Scientist: The target is a Mycobacteriaceae protein containing the C-terminal ligand-binding domain of a TetR/AcrR family transcriptional regulator. Its sequence is: MAEAVMQAYALAEFTLPNTGDLVEDLRTWMHQYAALSAASENVVLVRALAAAAAEDLRDRDTLYQQLTGRFHGAVMHRLQIGISSGQVRADADIEAAADALIGAPLYRMLSVTASVDETIRRYDGLIDTLMRGLLIS

The starting design is a 93-residue minibinder: DEEAEQLVRLARILRRAIRRQIKASGKPAGDSKELKRPAQRFIRIFKGPDEAAAIRAYLERFLSDDDFDNADDDDFFDLDDEEDAEFLAALSR

The two are predicted to dock like this:
Amino acid sequence: MAEAVMQAYALAEFTLPNTGDLVEDLRTWMHQYAALSAASENVVLVRALAAAAAEDLRDRDTLYQQLTGRFHGAVMHRLQIGISSGQVRADADIEAAADALIGAPLYRMLSVTASVDETIRRYDGLIDTLMRGLLIS
Amino acid sequence: DEEAEQLVRLARILRRAIRRQIKASGKPAGDSKELKRPAQRFIRIFKGPDEAAAIRAYLERFLSDDDFDNADDDDFFDLDDEEDAEFLAALSR
């Protein structure tokens, strides 16, 4: 019972919102990655999948198409909405920003041991840094 | 169909990754079930509950102590992609 409730919350929380506040929407989404990394078995699995992707380009392509590509597309879409609404510069490199937002959780799960709170602070800092280059101020 | 084929490819990657972790750890194959739970969680988050159940059934069927002892990822289970796709599609219903 408790596991089913926790899984339902995890599924609901792994959604990139579109509330009109781009920075907060990205923070909400990135905090879900921080929560995922709190369990060591999730990190071990991510490392094993990264190793599989490094060994075989077909496996790499399948892993992106089946697991992470959907979220990369969602980030691209959310940033495009920011362009259309005038929040994000039309000439911004939103693909590079999306790559950074998808890549930072992977890098940290592969390379860094940190608390959830430290991981959240790092992701908030990443978002703040990227937004200095993307937003119309 | 194409979605079932992609699910089979993902399942095979997960199976291989879990087997390699078991081998590298030196632990008995029974301990490998700890990686199945995170794999199910990831698939449920990214794909949905039906796909997660199908992946679980596939992993339960094709991760055994005998598979660990044989050591080569490419030598296990001679099911072709089409047969795997039909099996996983049936489990998803």
């Amino acid at each position: 019972m408790a596991e089913a409730v926790m899984q339902a919350y995890a599924l609901a929380e792994f959604t990139l919102p579109n509330t009109g506040d781009l920075v907060e929407d990205l923070r909400t989404w990135m905090h879900q990655y921080a929560a995922l990394s709190a369990a060591s078995e999730n990190v071990v699995l991510v490392r094993a999948l990264a190793a599989a992707a490094a060994e075989d380009l077909r496996d790499r392509d399948t892993l992106y198409q089946q697991l992470t590509g959907r979220f990369h597309g969602a980030v691209m879409h959310r940033l495009q909405i920011g362009i259309s609404s005038g929040q994000v510069r039309a000439d911004a490199d939103i693909e590079a920003a999306a790559d950074a937002l998808i890549g930072a959780p992977l890098y940290r799960m592969l390379s860094v041991t940190a608390s959830v709170d430290e991981t959240i602070r790092r992701y908030d800092g990443l978002i703040d840094t990227l937004m200095r280059g993307l937003l119309i101020s | 169909d194409e979605e079932a084929e992609q699910l089979v490819r993902l399942a095979r990657i997960l199976r291989r990754a879990i087997r390699r972790q078991i081998k590298a750890s030196g632990k008995p194959a029974g301990d490998s079930k700890e990686l199945k739970r995170p794999a199910q969680r990831f698939i449920r988050i990214f794909k949905g509950p039906d796909e997660a159940a199908a992946i679980r059934a596939y992993l339960e069927r094709f991760l055994s102590d005998d598979d660990f002892d044989n050591a080569d990822d490419d030598d296990f289970f001679d099911l072709d992609d089409e047969e795997d796709a039909e099996f996983l599609a049936a489990l998803s219903r």

How does it sit on the target?

Colleague: The prediction finds no reliable placement for it. Every structure and every effect on binding here is a computational call from a modelled interface, not a measurement.

Scientist: What does Lys47→Gln do in the binder's second helix?

Colleague: It is predicted to weaken binding. The mutation removes a positive charge, but neither version has a dependable pose, so contacts offer no explanation.

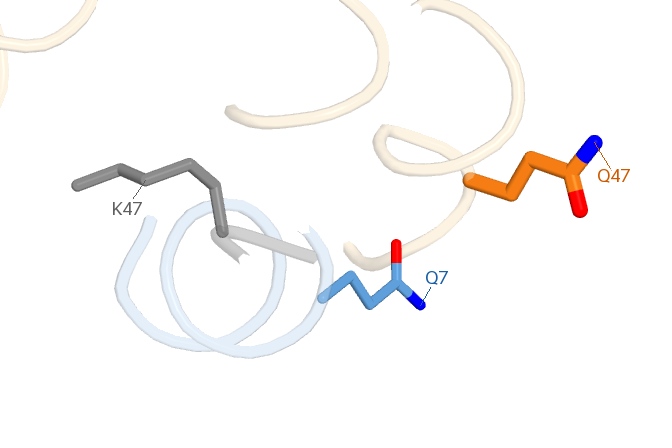
Lys47→Gln near target Gln7, with the old binder overlaid on the new pose; close-ups show old side chains in gray, new ones in orange and target residues in blue. Only one of the repeated predictions is pictured each time, with dashes for its possible hydrogen bonds; only those that persist from model to model count as bonds in the text.

Scientist: And Ile13→His/Ile45→Met?

Colleague: That mutant scores below the starting design. A branched hydrophobic side chain gives way to a polar ring in the first helix and to a flexible chain in the second. The placement stays uncertain, and the two effects can't be separated.

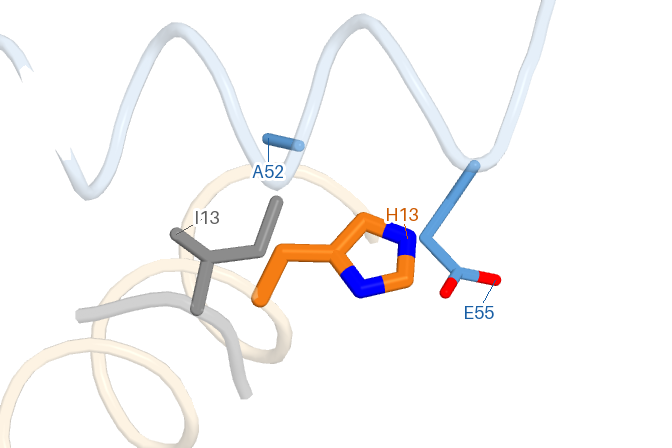
Ile13→His with target Ala52 and Glu55, the old binder overlaid on the new pose.

Scientist: What about Gln6→Glu, in the first helix?

Colleague: Predicted affinity is essentially unchanged. Glutamate adds a negative charge at much the same size. The binder still has no settled position, and we keep the original.

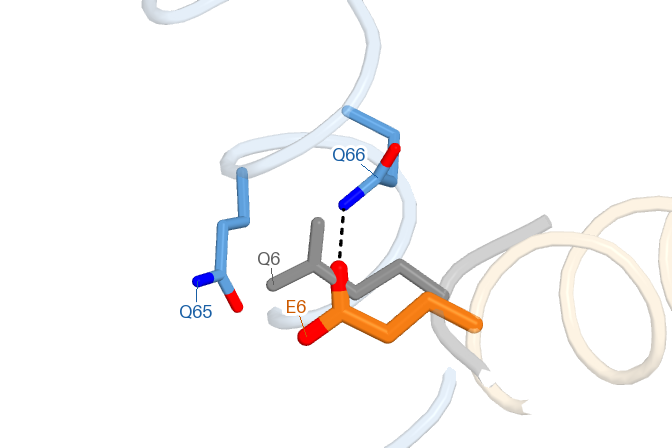
Gln6→Glu with target Gln65 and Gln66.

Scientist: How does Leu35→Arg fare?

Colleague: It is predicted to destabilize the complex. A hydrophobic residue in the second helix becomes long and charged, though without a trustworthy pose I can't say why that matters.

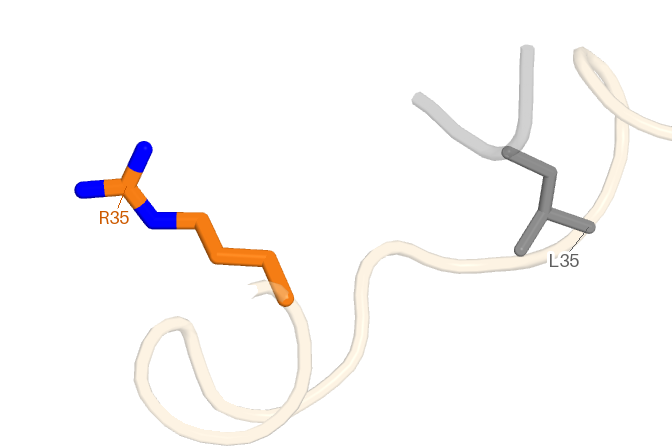
Leu35→Arg, with the old binder overlaid on the new pose and no target residue close enough to draw.

Scientist: And Ile45→Val/Lys47→Leu, in that same helix?

Colleague: Predicted affinity decreases. One side chain shortens, the other turns hydrophobic, and the docking remains unresolved. The starting design is still the parent sequence.

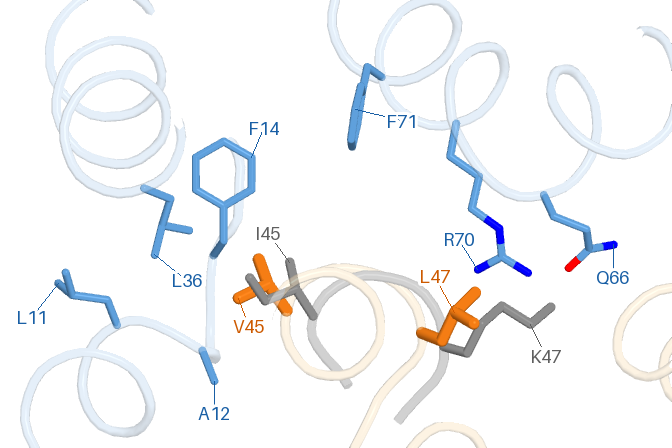
Ile45→Val/Lys47→Leu with target residues including Phe14, Leu36, Gln66, Arg70 and Phe71.

Scientist: What happens with Gln21→Ile/Asp69→Ala?

Colleague: The pair is predicted to strengthen binding, and a well-defined pose appears. Binder Ile21, in the first helix, nestles against target Val44, Leu45 and Ala48, a nonpolar patch that plausibly suits isoleucine better than a polar amide. Ala69, in the fourth helix, makes no consistent contact with the target. That points toward Ile21, but doesn't isolate it. Both mutations join the parent sequence.

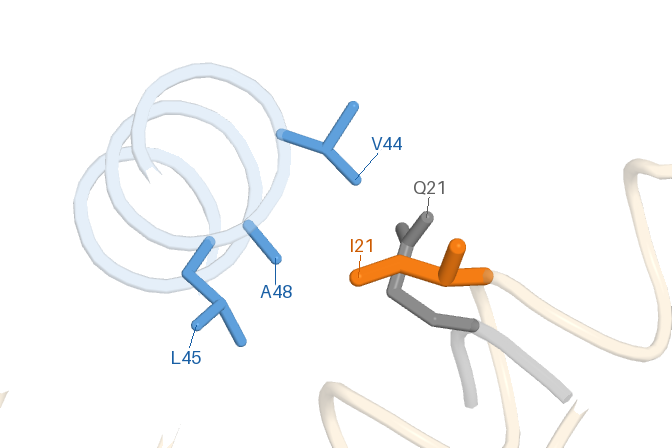
Gln21→Ile with target Val44, Leu45 and Ala48.

Scientist: From there, what does Leu7→Thr/Arg9→Asn/Ile21→Phe/Phe42→Ile do?

Colleague: It scores far below the parent sequence and loses the defined pose. In the parent, binder Leu7 only grazes target Gln66. Arg9 forms a salt bridge with target Asp59 and rests against Thr62 and the like-charged Arg58. Binder Ile21 covers its nonpolar patch, and Phe42 lies on target Val46 and Leu49. Asparagine can't keep the salt bridge, and both hydrophobic side chains change shape, so several causes are possible.

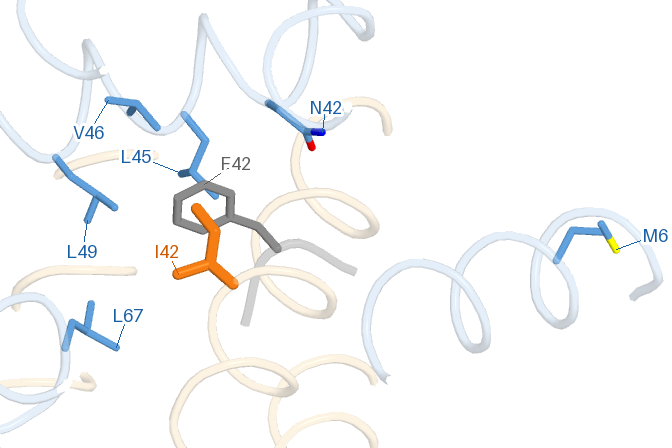
Phe42→Ile with target residues including Leu45, Val46, Leu49 and Leu67.

Scientist: What about Leu14→Phe/Arg44→Phe/Ile45→Phe/Phe46→Met?

Colleague: Predicted affinity falls, and the placement becomes uncertain. In the parent sequence, binder Leu14 touches target Leu49, Ile45 touches target Leu36, and Phe46 meets target Leu67 and Phe71. Binder Arg44 has no regular partner on the target. All the replacements are hydrophobic, which suggests that shape matters as well as oiliness, though no single mutation can be blamed.

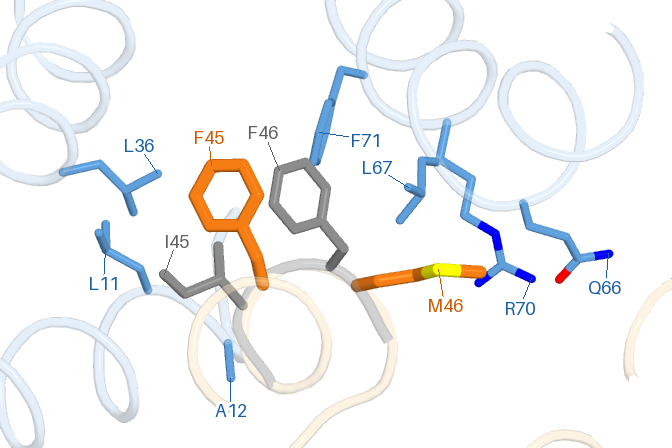
Ile45→Phe/Phe46→Met with target residues including Leu36, Leu67, Arg70 and Phe71.

Scientist: And Phe46→His by itself?

Colleague: It is predicted to weaken binding, and this mutant has no reliable pose. Histidine keeps a flat ring but is smaller and more polar. I infer that target Leu67 and Phe71 prefer the broad nonpolar face of phenylalanine, which methionine also lacks.

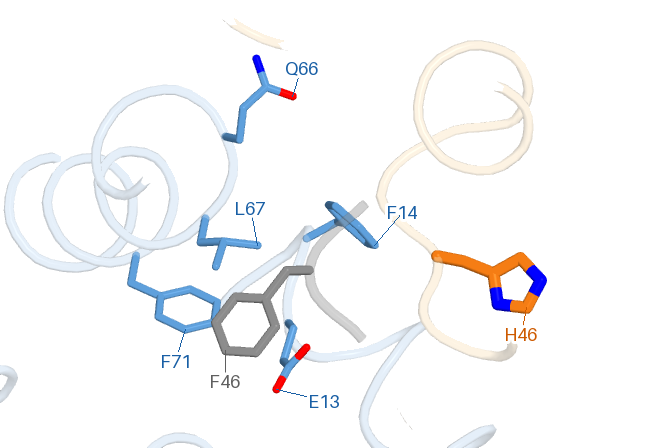
Phe46→His overlaid on the earlier design's pose, with target residues including Phe14, Leu67 and Phe71.

Scientist: How does Glu3→Arg/Gln6→Tyr/Leu35→Val/Arg41→Glu come out?

Colleague: It is predicted to destabilize the complex greatly, leaving no clear pose. In the parent sequence, binder Glu3 just brushes target Gln66, while Gln6 lies against that residue and hydrogen-bonds to target Thr62. Binder Leu35 leans on target Glu41, and binder Arg41 makes a salt bridge to the same glutamate. Reversing that arginine's charge could turn attraction into repulsion, but the accompanying mutations may contribute too.

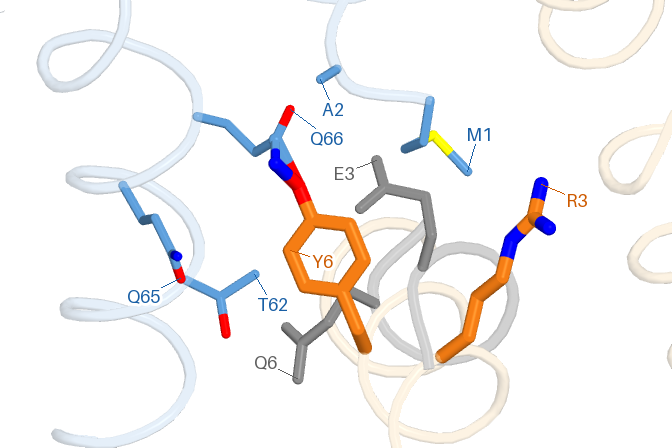
Gln6→Tyr/Glu3→Arg with target residues including Thr62, Gln65 and Gln66.

Scientist: What does Gln6→Glu/Lys47→Gln do in this background?

Colleague: Predicted affinity drops sharply, and the binder no longer docks convincingly. In the parent sequence, binder Gln6 and Lys47 both rest on target Gln66, with Gln6 hydrogen-bonding to target Thr62 and Lys47 to Gln66 itself. The pair may disturb this polar cluster. Gln6→Glu made little difference earlier, but that design had no defined pose to lose, so it may not be harmless here.

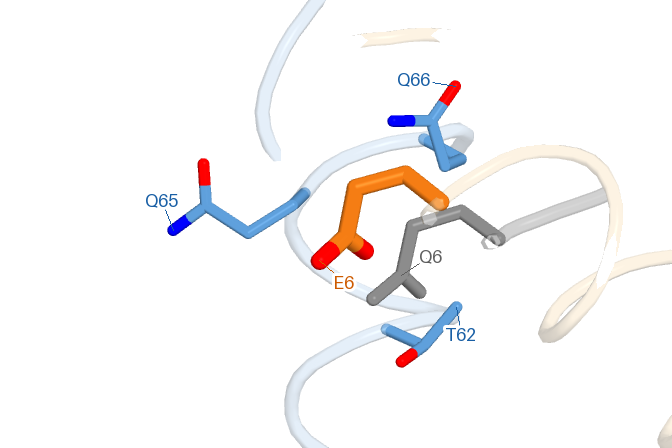
Gln6→Glu with target Thr62, Gln65 and Gln66.

Scientist: And Arg20→Leu/Pro38→Val/Asp50→Arg/Arg93→Gln?

Colleague: This mutant scores far above the parent sequence. Binder position 20 trades a salt bridge with target Glu55 for leucine packing on target Ala51 and Ala52. Nearby in the first helix, binder Arg16 now lies against Ala52 and hydrogen-bonds to its backbone, and Ala17 meets target Ala48. Small alanines let a helix come close, so a snugger nonpolar fit may outweigh the lost charge pair.

Scientist: What do the other mutations in that set do?

Colleague: Binder Val38 touches target Glu41, as the proline did, and restores a backbone NH that might steady the second helix. Position 50, in the third helix, and position 93, at the chain's end, have no lasting target contact before or after. The credit can't be divided, and all four carry forward.

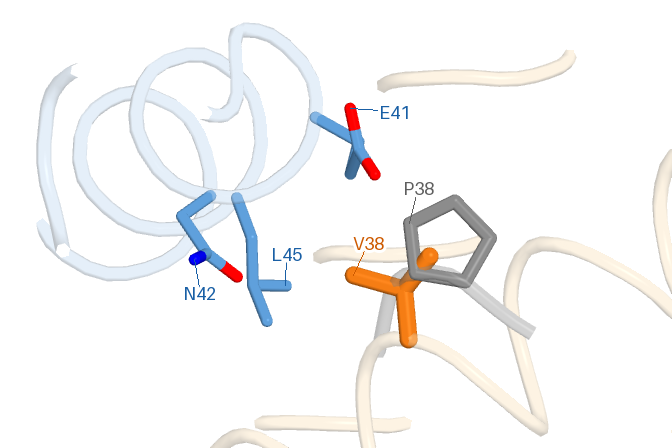
Pro38→Val with target Glu41, Asn42 and Leu45.

Scientist: What is the effect of Ile13→Val/Ile21→Tyr?

Colleague: It is predicted to weaken binding greatly, and the pose becomes unreliable. In the parent sequence, binder Ile13 fits against target Asp59, Thr62 and Leu63, and Ile21 against target Val44, Leu45 and Ala48. Valine may fall short at the first site, or tyrosine's ring may crowd the second. Phenylalanine at 21 also came with a large predicted loss, but neither aromatic appears alone.

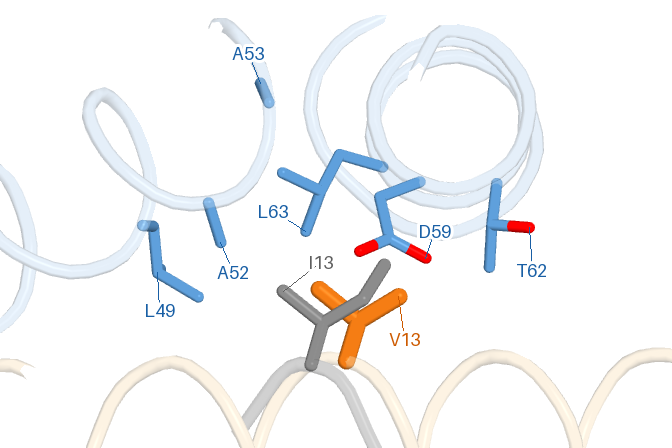
Ile13→Val with target residues including Ala53, Asp59, Thr62 and Leu63.

Scientist: What about Leu10→Phe?

Colleague: Predicted affinity decreases. Binder Leu10, in the first helix, sits against target Gln66 and Leu67. Phenylalanine keeps both and adds target Leu63, while binder Lys47 gains a hydrogen bond to the backbone of Gln66. These extra contacts don't explain the loss. Perhaps the ring fits awkwardly, but that is a guess.

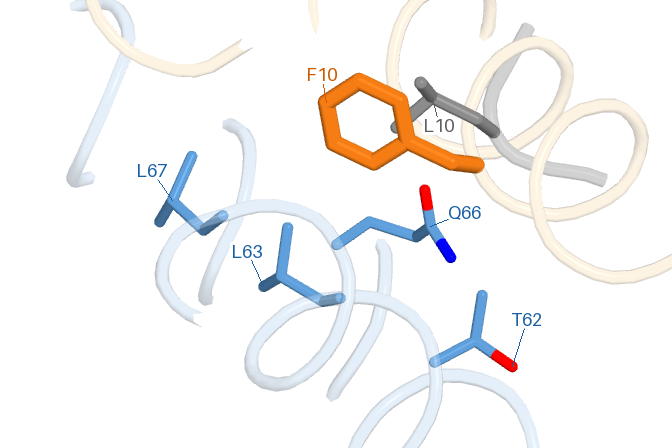
Leu10→Phe with target Thr62, Leu63, Gln66 and Leu67.

Scientist: And Ile21→Val alone?

Colleague: It scores below the parent sequence. Valine still touches target Val44 but gives up Leu45 and Ala48. It is only one carbon smaller than isoleucine, so that extra reach seems important. Taken with the glutamine and aromatic versions, this suggests a site suited to a medium-sized aliphatic side chain.

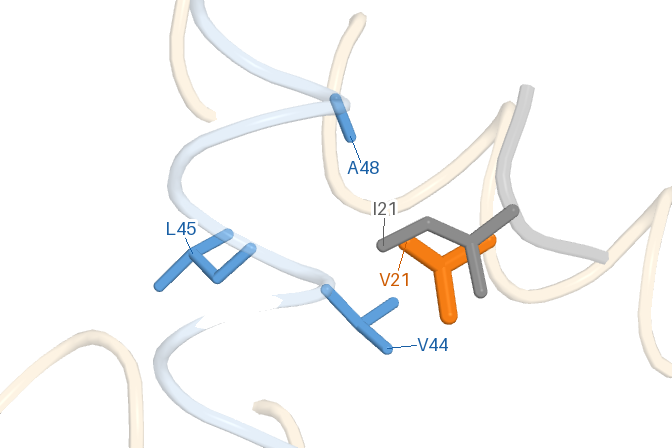
Ile21→Val with target Val44, Leu45 and Ala48.

Scientist: What does Ile22→Leu do, one position along?

Colleague: It is predicted to stabilize the complex. Neither side chain keeps up a contact with the target, although binder Gln6, farther up the same helix, gains packing against target Thr62. The effect is presumably indirect: leucine generally favors helices more than isoleucine does, and may help seat this one. Leu22 enters the parent sequence.

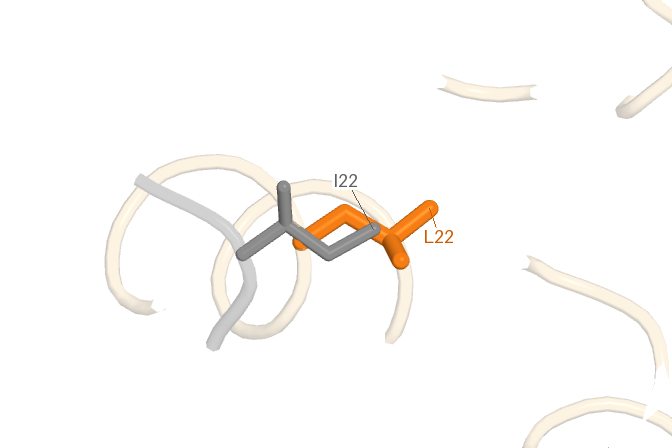
Ile22→Leu, with no target residue close enough to draw.

Scientist: And Lys47→Gln on this parent sequence?

Colleague: It is predicted to weaken binding by a large margin. Binder Lys47 both packs against target Gln66 and hydrogen-bonds to it. Glutamine still hydrogen-bonds there, including to the backbone, but loses the packing. Elsewhere, binder Ile13 parts from target Leu63, and binder Glu34 comes near the like-charged target Glu41, hinting at a shifted fit. Every mutant that replaces Lys47 scores below its parent, so its long, positively charged side chain probably matters beyond the hydrogen bond.

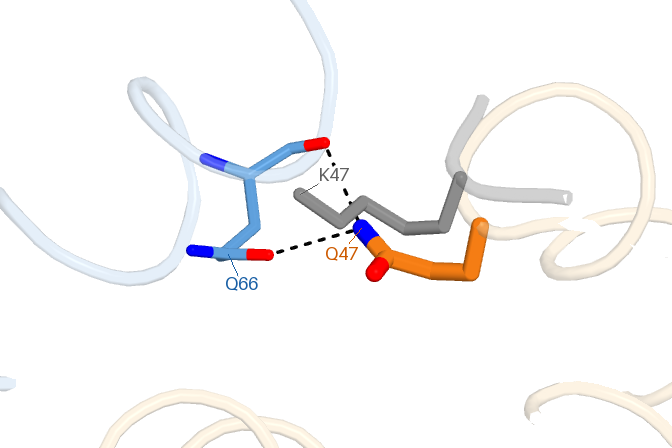
Lys47→Gln with target Gln66.

Scientist: Which design comes out best overall?

Colleague: The one carrying Arg20→Leu/Gln21→Ile/Ile22→Leu/Pro38→Val/Asp50→Arg/Asp69→Ala/Arg93→Gln. It scores far above the starting design and has a confidently predicted interface, though whether it really binds is unknown. Its sequence is: DEEAEQLVRLARILRRAIRLILKASGKPAGDSKELKRVAQRFIRIFKGPREAAAIRAYLERFLSDDDFANADDDDFFDLDDEEDAEFLAALSQ

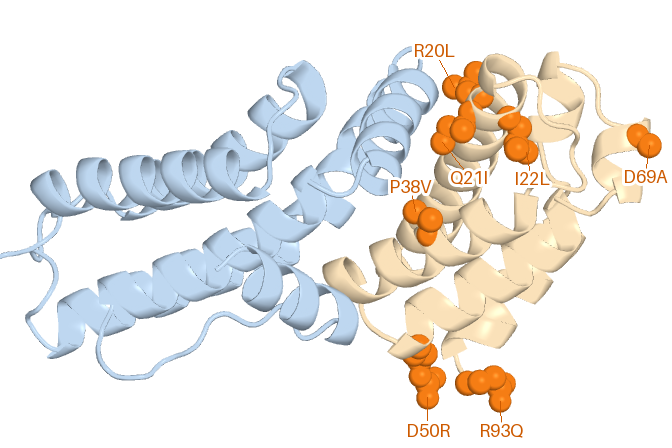
The final complex, with the target in pale blue, the binder in pale orange and side chains that differ from the start as orange spheres.

Scientist: So what does this target want from a binder?

Colleague: The predictions favor two helices laying nonpolar side chains on a mostly helical surface. In the binder's first helix, Ile13 meets target Ala53, Asp59 and Leu63, and Leu14 meets target Leu45 and Leu49. Binder Ala17, Leu20 and Ile21 cover the target stretch from Val44 to Ala52, with isoleucine the best fit seen at 21. The second helix supplies larger groups: Phe42 on target Leu45, Val46, Leu49 and Leu67, and Phe46 on target Tyr33, Leu36, Leu67 and Phe71. Binder Ile45 joins them against target Tyr9, Phe14 and Phe71.

Around that core, the predictions favor polar partners: binder Arg9 and Arg16 in salt bridges with target Asp59, Gln6 hydrogen-bonded to target Thr62, and Lys47 on target Gln66. Away from the contact surface, they prefer leucine at binder position 22.

Scientist: And what should a designer avoid?

Colleague: Single mutations argue against valine at binder position 21, phenylalanine at 10, histidine at 46 and glutamine at 47. Aromatics at 21, loss of Arg9 and a negative charge at 41 also look unfavorable, though only in combination with other mutations. In these predictions, side chains that match the size and chemistry of each patch count for more than added bulk or extra contacts.